# Minibinder design against a putative pre-16S rRNA nuclease

The target is a putative pre-16S rRNA nuclease from Candidatus Andersenbacteria, possibly a single domain of the protein.

Target sequence: MSGVVALDIGNRYIGIATVDHSGKIPYRYATIDRKSEDALAALKKICDEEKISIIVAGVPFHVEDGSETDQTRKTREFIAQLKTVLPDILEYIEIDETLTSQEAKRLLGIEGAPIAEEHAEAARILLYEYLNQVI

Starting minibinder, 88 residues: DELARVRNAREFNRYLERVLREEGIEIEVRDDTLSFRVGRSSFNIGPKSEDTILMVMRTRGRAINRYFNIKVPKEESLERILRIVLSQ

Structure prediction before any mutation:
């Protein structure tokens, strides 16, 4: 049985979402503060404990002809490091997160939530999109 | 089976090319990358490393990059790729 997590990888915070026991309902799992802990070690522990085989990551794509932004490059570099510590992940999926992250920030900002929780909500929204697009 | 003899991403991609052509898909090959369209989606599928296949799918104004680890296990990776492509 394949577990899945979605990641919203920010410069300071990484938002994490996963699915409930039904495999259908995404929820905010955690937020990693990269200034307070080793993000790779924390993600490895989470993925090992939750038996994750699929990682979905939001990546800000540059529109057109395949060019990358600096943020896209930074995100892919982190994913490359993650692959080193989690070599048995079946699939890594990069999805354009630009609108998802902005919507999460707007909704949580209206509700007064901390910035760290914006990243977890962005991850939850990303996972919701993945679940509705997977065959 | 031919799939059982596939040892790396480059061989996997060649096997995948034959399977997709048998499904009637017209494929352009450039630098080991398979380029084709199905429905309203375009695909580029190629080896990214010894054990990784990169699929870039562009559909409805979005791009989705999928990195498949073909060693864990390659049969599942093939099934997932075919399901994605043939469902378009």
């Amino acid at each position: 049985m394949s577990g899945v997590v979605a990641l919203d990888i920010g410069n300071r915070y990484i938002g994490i979402a996963t699915v409930d026991h039904s495999g259908k309902i995404p929820y905010r799992y955690a937020t990693i503060d990269r200034k307070s802990e080793d993000a790779l070690a924390a993600l490895k522990k989470i993925c090992d404990e939750e038996k994750i085989s699929i990682i979905v990551a939001g990546v800000p794509f540059h529109v057109e002809d395949g060019s990358e932004t600096d943020q896209t490059r930074k995100t892919r570099e982190f994913i490359a490091q993650l692959k080193t510590v989690l070599p048995d992940i079946l699939e890594y999926i990069e999805i354009d997160e630009t609108l998802t992250s902005q919507e999460a920030k707007r909704l949580l900002g209206i509700e007064g939530a901390p910035i760290a929780e914006e990243h977890a909500e962005a991850a939850r929204i990303l996972l919701y999109e993945y679940l509705n697009q997977v065959i | 089976d031919e799939l059982a003899r596939v040892r790396n991403a480059r061989e996997f991609n060649r096997y995948l090319e034959r399977v997709l052509r048998e499904e009637g898909i017209e494929i352009e090959v450039r630098d080991d990358t398979l380029s084709f369209r199905v429905g309203r989606s375009s695909f580029n599928i190629g080896p990214k490393s010894e054990d990784t296949i990169l699929m870039v799918m562009r559909t409805r104004g979005r791009a989705i990059n999928r990195y498949f680890n073909i060693k864990v296990p390659k049969e599942e990776s093939l099934e997932r790729i075919l399901r994605i492509v043939l469902s378009q």

The site is an exposed strand edge around target residues Glu91 to Asp96, with a neighboring loop and helices. The binder's fifth strand pairs with this edge, and its second helix lies alongside. All structures and binding effects here are computed, not measured.

## 1. N65H + R66K

This pair of mutations is disfavored by the calculation. In the starting binder, Asn65 hydrogen-bonds to target Glu94, while Arg66 forms a salt bridge with target Glu91 and rests against Ile93. The candidate has no reliable pose, even though lysine keeps the positive charge, and either mutation could be responsible.

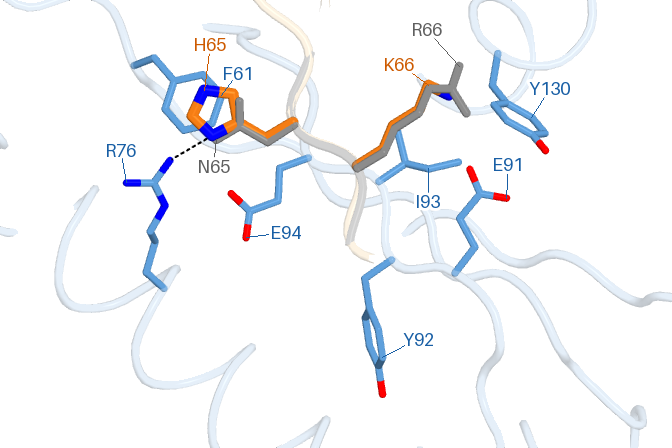
N65H + R66K near target Glu91, Ile93 and Glu94, with old side chains gray, new ones orange and target residues blue. Only one of the repeated predictions is pictured each time, with dashes for its possible hydrogen bonds; a bond that most other predictions lack is treated as absent in the text.

## 2. Y67R

The calculation disfavors Y67R. Binder Tyr67 pairs its backbone with target Tyr92, lies against Tyr92 and Glu94, and hydrogen-bonds to the latter. With arginine the pose becomes uncertain, suggesting that a flexible, charged chain substitutes poorly for the flat ring.

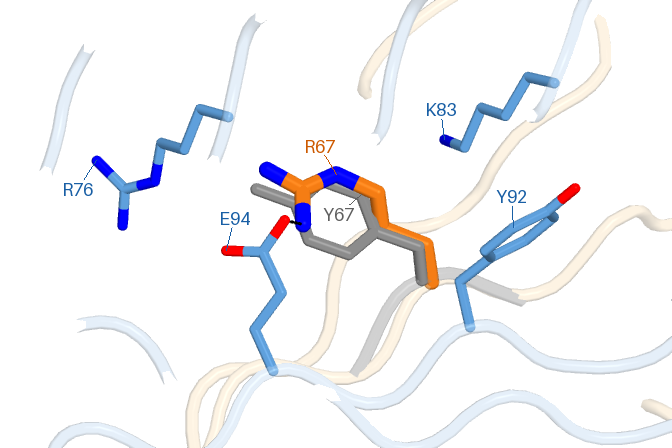
Y67R near target Tyr92 and Glu94.

## 3. A63R + R66N

Together, A63R and R66N are disfavored. The binder gives up a small side chain touching target Phe61 and the arginine that bridges to target Glu91. No dependable pose emerges to separate their effects.

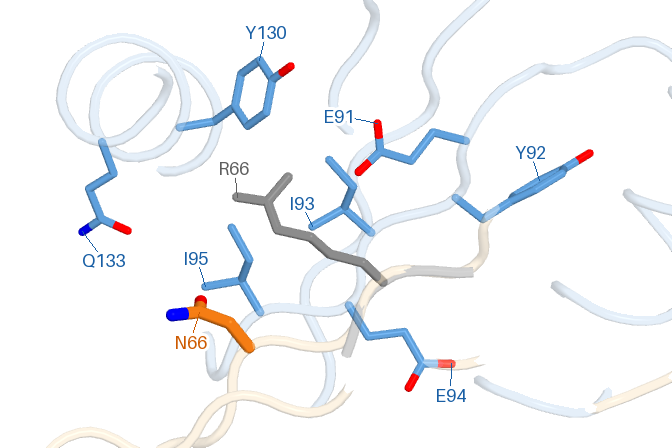
R66N, laid onto the earlier design's pose, near target Glu91 and Ile93.

## 4. N69I

N69I is disfavored by the calculation. Binder Asn69 hydrogen-bonds to the backbone of target Pro87 and pairs its own backbone with Leu90. Isoleucine has no polar side-chain group, which may be why the candidate cannot be placed with confidence.

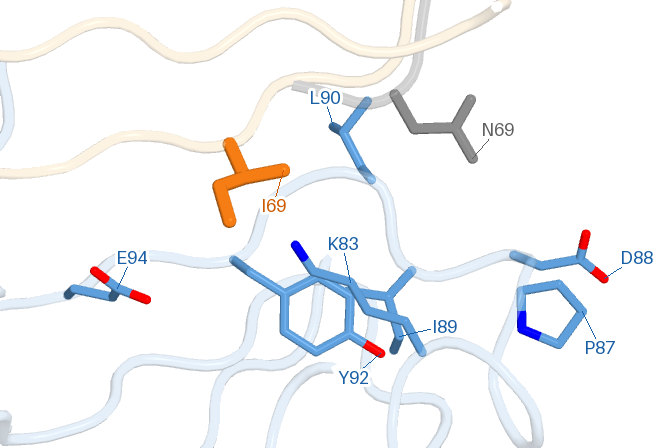
N69I, laid onto the earlier design's pose, near target Pro87 and Leu90.

## 5. A63T + E76L

The calculation favors this pair, which becomes the current lead. Where Ala63 touched target Phe61, Thr63 makes a backbone hydrogen bond with target Asp96, extending the strand pairing. Leu76, on the binder's second helix, keeps glutamate's contact with target Leu90 and offers it a nonpolar partner. Both changes could help, but neither is isolated. Binder Tyr67 meanwhile loses its hydrogen bond to target Glu94.

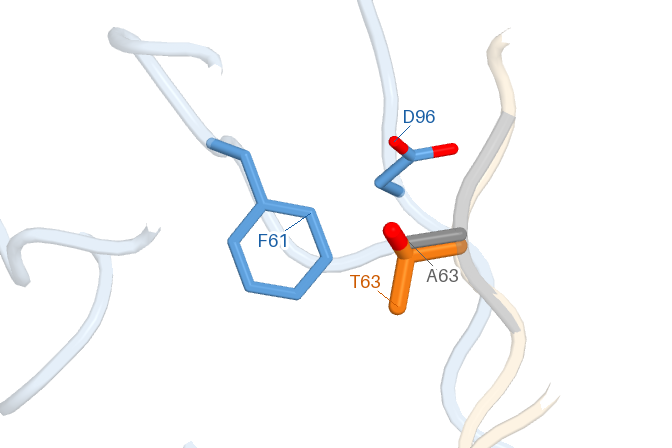
A63T near target Phe61 and Asp96.

## 6. N65E

Against the current lead, N65E is disfavored. Binder Glu65 retains asparagine's backbone bond to target Glu94 and adds a salt bridge with target Arg76. It also brings a negative charge close to Glu94, and that repulsion may outweigh the gain.

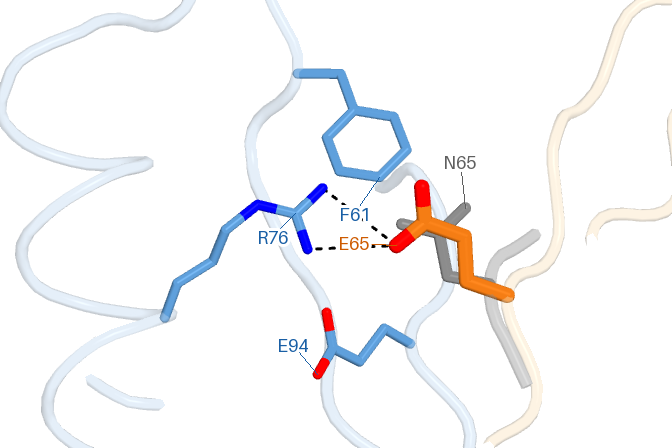
N65E near target Arg76 and Glu94.

## 7. R66S + P73S

This combination is strongly disfavored by the calculation. It removes the binder arginine that contacts target Glu91 and Ile93, along with a loop proline that has no lasting target contact. The resulting pose is too uncertain to assign a cause.

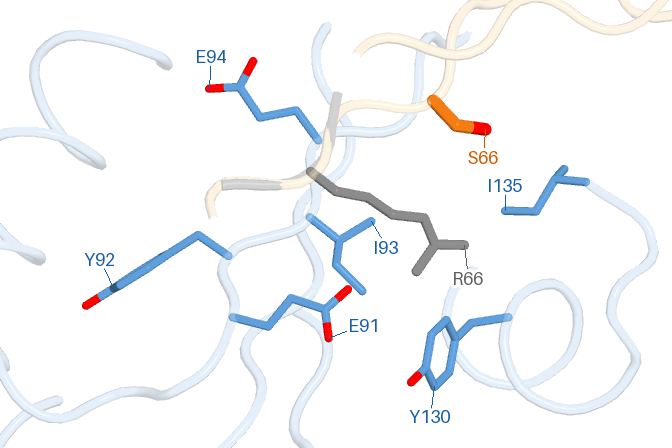
R66S, laid onto the earlier design's pose, near target Glu91 and Ile93.

## 8. R66G + L76I

The calculation strongly disfavors R66G + L76I. Glycine removes the side chain meeting target Glu91 and Ile93 and tends to loosen a strand. Isoleucine reshapes the binder's contact point for target Leu90. Either might contribute to the loss of a credible pose.

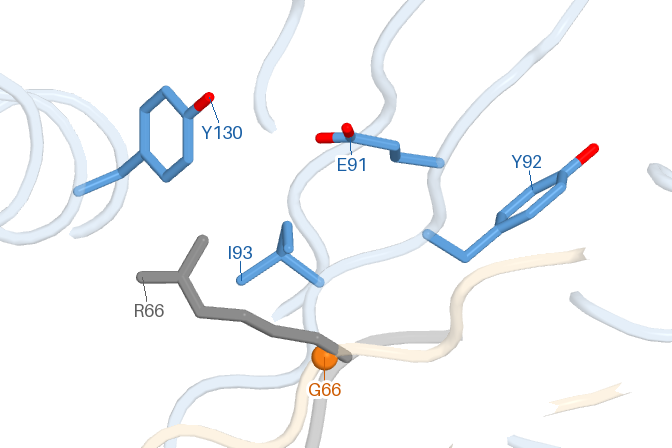
R66G near target Glu91 and Ile93.

## 9. N65R

N65R is favored and joins the current lead. Binder Arg65 preserves the backbone bond to target Glu94 and reaches target Asp96 for a salt bridge. Two like-charge approaches appear, binder Arg65 near target Arg76 and binder Arg62 near target Lys105. Given the result with glutamate, complementing the strand's acidic residues seems to matter more than complementing Arg76.

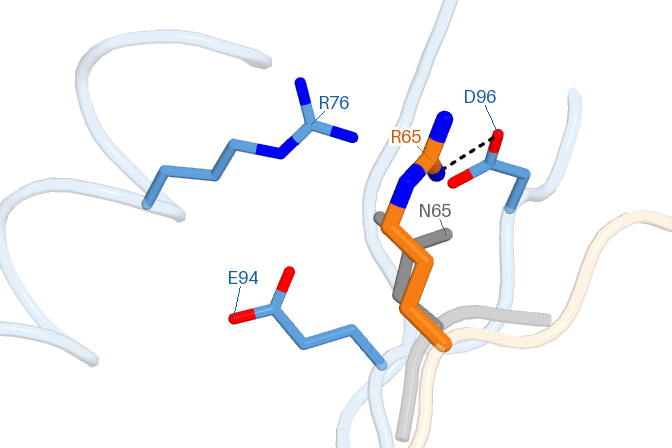
N65R near target Arg76, Glu94 and Asp96.

## 10. F68M

The calculation is indifferent to F68M, so the current lead stands. Methionine rests against target Glu91 as phenylalanine does, suggesting that this contact needs no aromatic ring.

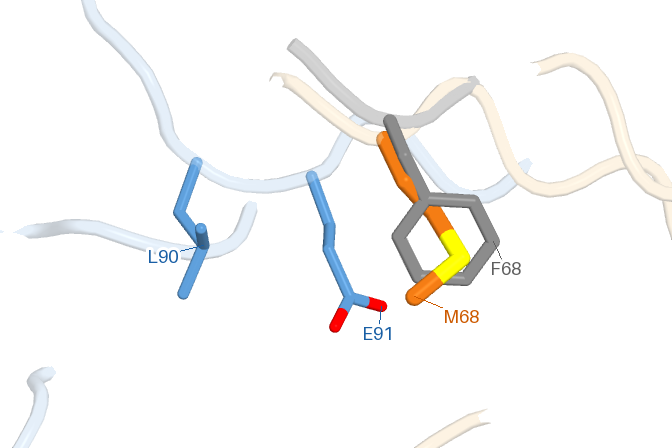
F68M near target Leu90 and Glu91.

## 11. R66E

R66E is strongly disfavored. It replaces the binder's salt-bridge partner for target Glu91 with another acid. Repulsion is a plausible cause, though there is no trustworthy pose to confirm it.

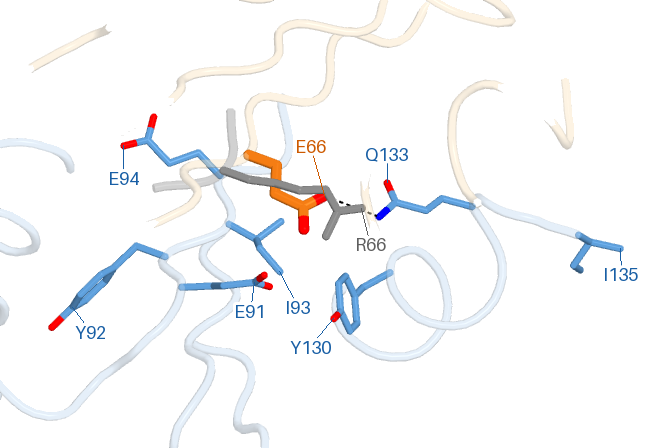
R66E near target Glu91 and Ile93.

## 12. R66S

On its own, R66S is strongly favored by the calculation and enters the current lead. Serine gives up the salt bridge to target Glu91 and the contact with Ile93, instead hydrogen-bonding to Glu91 and sitting against it. Elsewhere, binder Val72 now meets target Leu90, binder Arg80 meets target Ile54, and binder Ile84 meets target Val134. The shorter side chain may let the binder's helix settle closer.

Size alone is not a sufficient explanation, since the candidates with glycine or asparagine here are disfavored, as is serine in candidate 7. All of those carry a second mutation and lack Arg65, so context may be decisive.

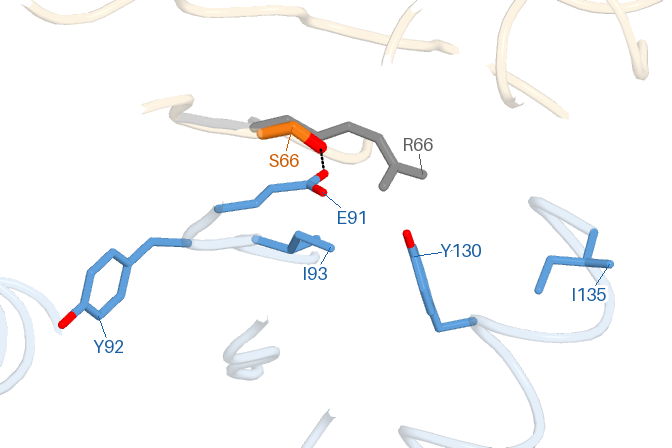
R66S near target Glu91, Ile93 and Tyr130.

## 13. R65N + Y67G

These mutations are strongly disfavored. Both binder positions keep their backbone bonds, but Asn65 loses the salt bridge to target Asp96 and Gly67 loses the ring's contact with target Glu94. Binder Ser87 also loses a hydrogen bond to the backbone of target Val134. Binder Arg62 leaves target Lys105 and bonds to the Asp96 backbone, apparently without compensating. Strand pairing seems to need side-chain support.

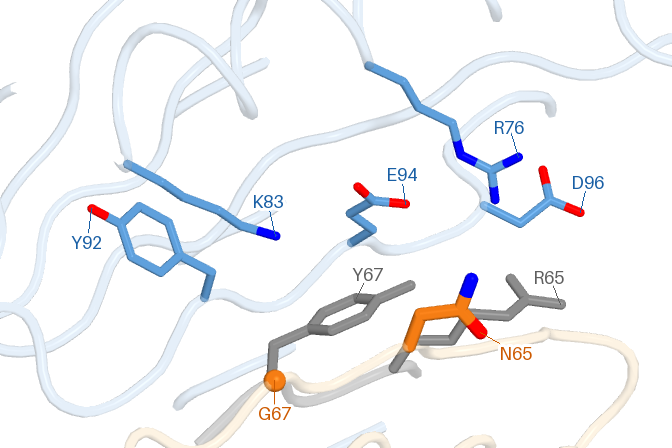
R65N + Y67G near target Tyr92, Glu94 and Asp96.

## 14. D32G + P73S

The calculation favors D32G + P73S, and both pass into the current lead. These are binder loop positions: residue 32 makes no persistent target contact before or after, and Ser73 only grazes target Leu90. The contacts do not explain the gain, and neither mutation can be credited alone.

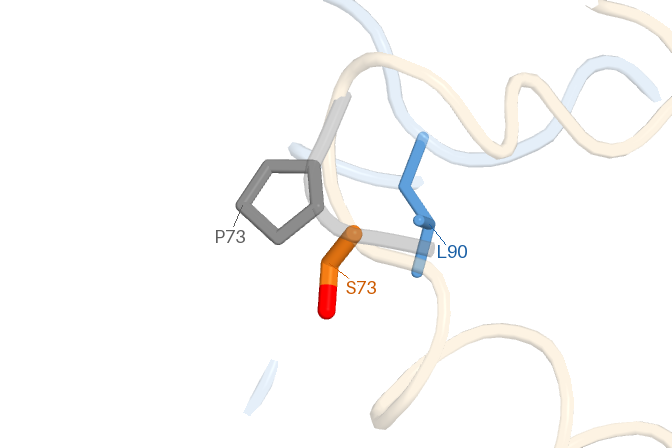
P73S near target Leu90.

## 15. N69Q

N69Q is strongly disfavored by the calculation. Glutamine keeps the amide but extends it by one carbon, and the pose becomes unreliable. Taken with N69I, this suggests that the bond to the backbone of target Pro87 depends on both asparagine's polarity and its length.

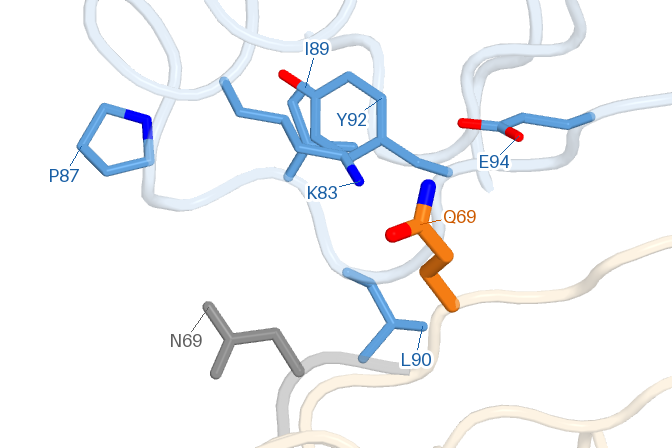
N69Q, laid onto the earlier design's pose, near target Pro87 and Leu90.

## 16. R62Q

R62Q is neither favored nor disfavored, and is not carried forward. The binder loses a salt bridge with target Glu129, but also sheds the like-charge approach to Lys105, while Gln62 settles against target Ile95. These effects may roughly cancel.

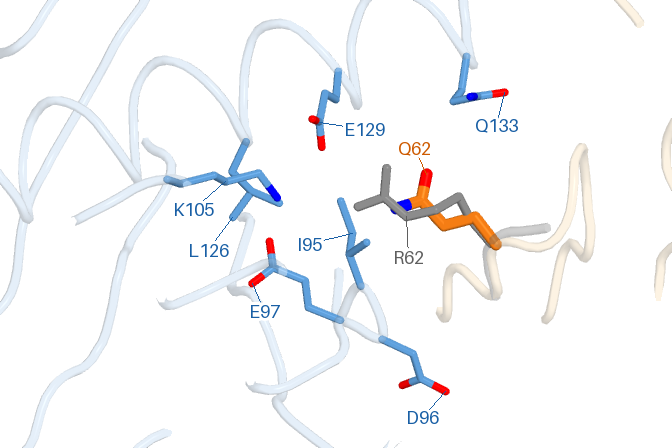
R62Q near target Ile95, Lys105 and Glu129.

## 17. F68V + I84F

This pair leaves the calculated outcome about level, and the current lead is retained. Val68 still touches target Glu91, while binder residue 84 switches from target Val134 to Ile93. Binder Ile64 trades target Tyr130 for Ile135, and binder Arg80 gains packing against target Glu91. Binder Ser66 and Tyr67 lose packing against target Glu91 and Tyr92, respectively. The contacts appear rearranged with no net benefit.

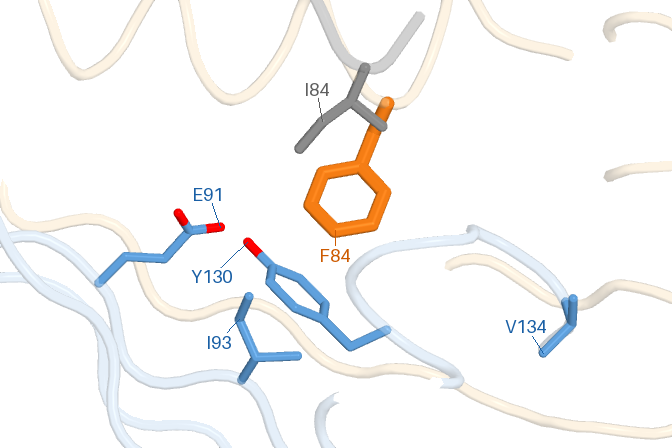
I84F near target Ile93 and Val134.

## The final design

The best design overall is candidate 14, carrying D32G + A63T + N65R + R66S + P73S + E76L. The calculation strongly favors it over the starting binder, and its interface is predicted with confidence.

Final sequence: DELARVRNAREFNRYLERVLREEGIEIEVRDGTLSFRVGRSSFNIGPKSEDTILMVMRTRGRTIRSYFNIKVSKELSLERILRIVLSQ

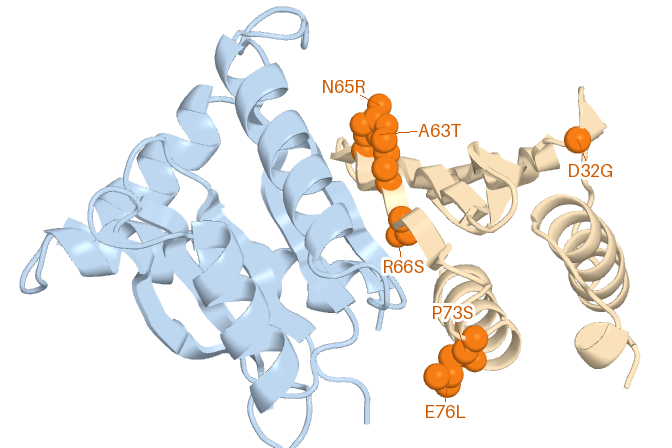
The final complex, with the target pale blue, the binder pale orange and side chains that differ from the start as orange spheres.

## What this target wants from a binder

The predictions favor a paired strand, with binder residues 63, 65, 67 and 69 making backbone bonds to target Asp96, Glu94, Tyr92 and Leu90, respectively. On that strand they favor arginine at 65 to reach target Asp96, tyrosine at 67 to cover Tyr92 and Glu94, and asparagine at 69 for the Pro87 backbone. With Arg65 present, a small, hydrogen-bonding serine at 66 is strongly preferred to arginine opposite target Glu91.

Nonpolar contacts flank the pairing in the model. Binder Ile64 meets target Ile95 and Tyr130, binder Val72 and Leu76 meet target Leu90, and binder Ile84 meets target Val134. Binder Arg80 adds a salt bridge to target Glu91 and a hydrogen bond to Tyr130. Thr63 and Leu76 are supported only as a pair, as are Gly32 and Ser73. Positions 62 and 68 tolerate the alternatives tried, as does 84 in combination with Val68.

The predictions argue against acids at binder positions 65 and 66, against removing the ring at 67, and against a longer or nonpolar side chain at 69. An added salt bridge is no guarantee of stronger predicted binding, because its value appears to depend on nearby charges and on how the rest of the binder fits.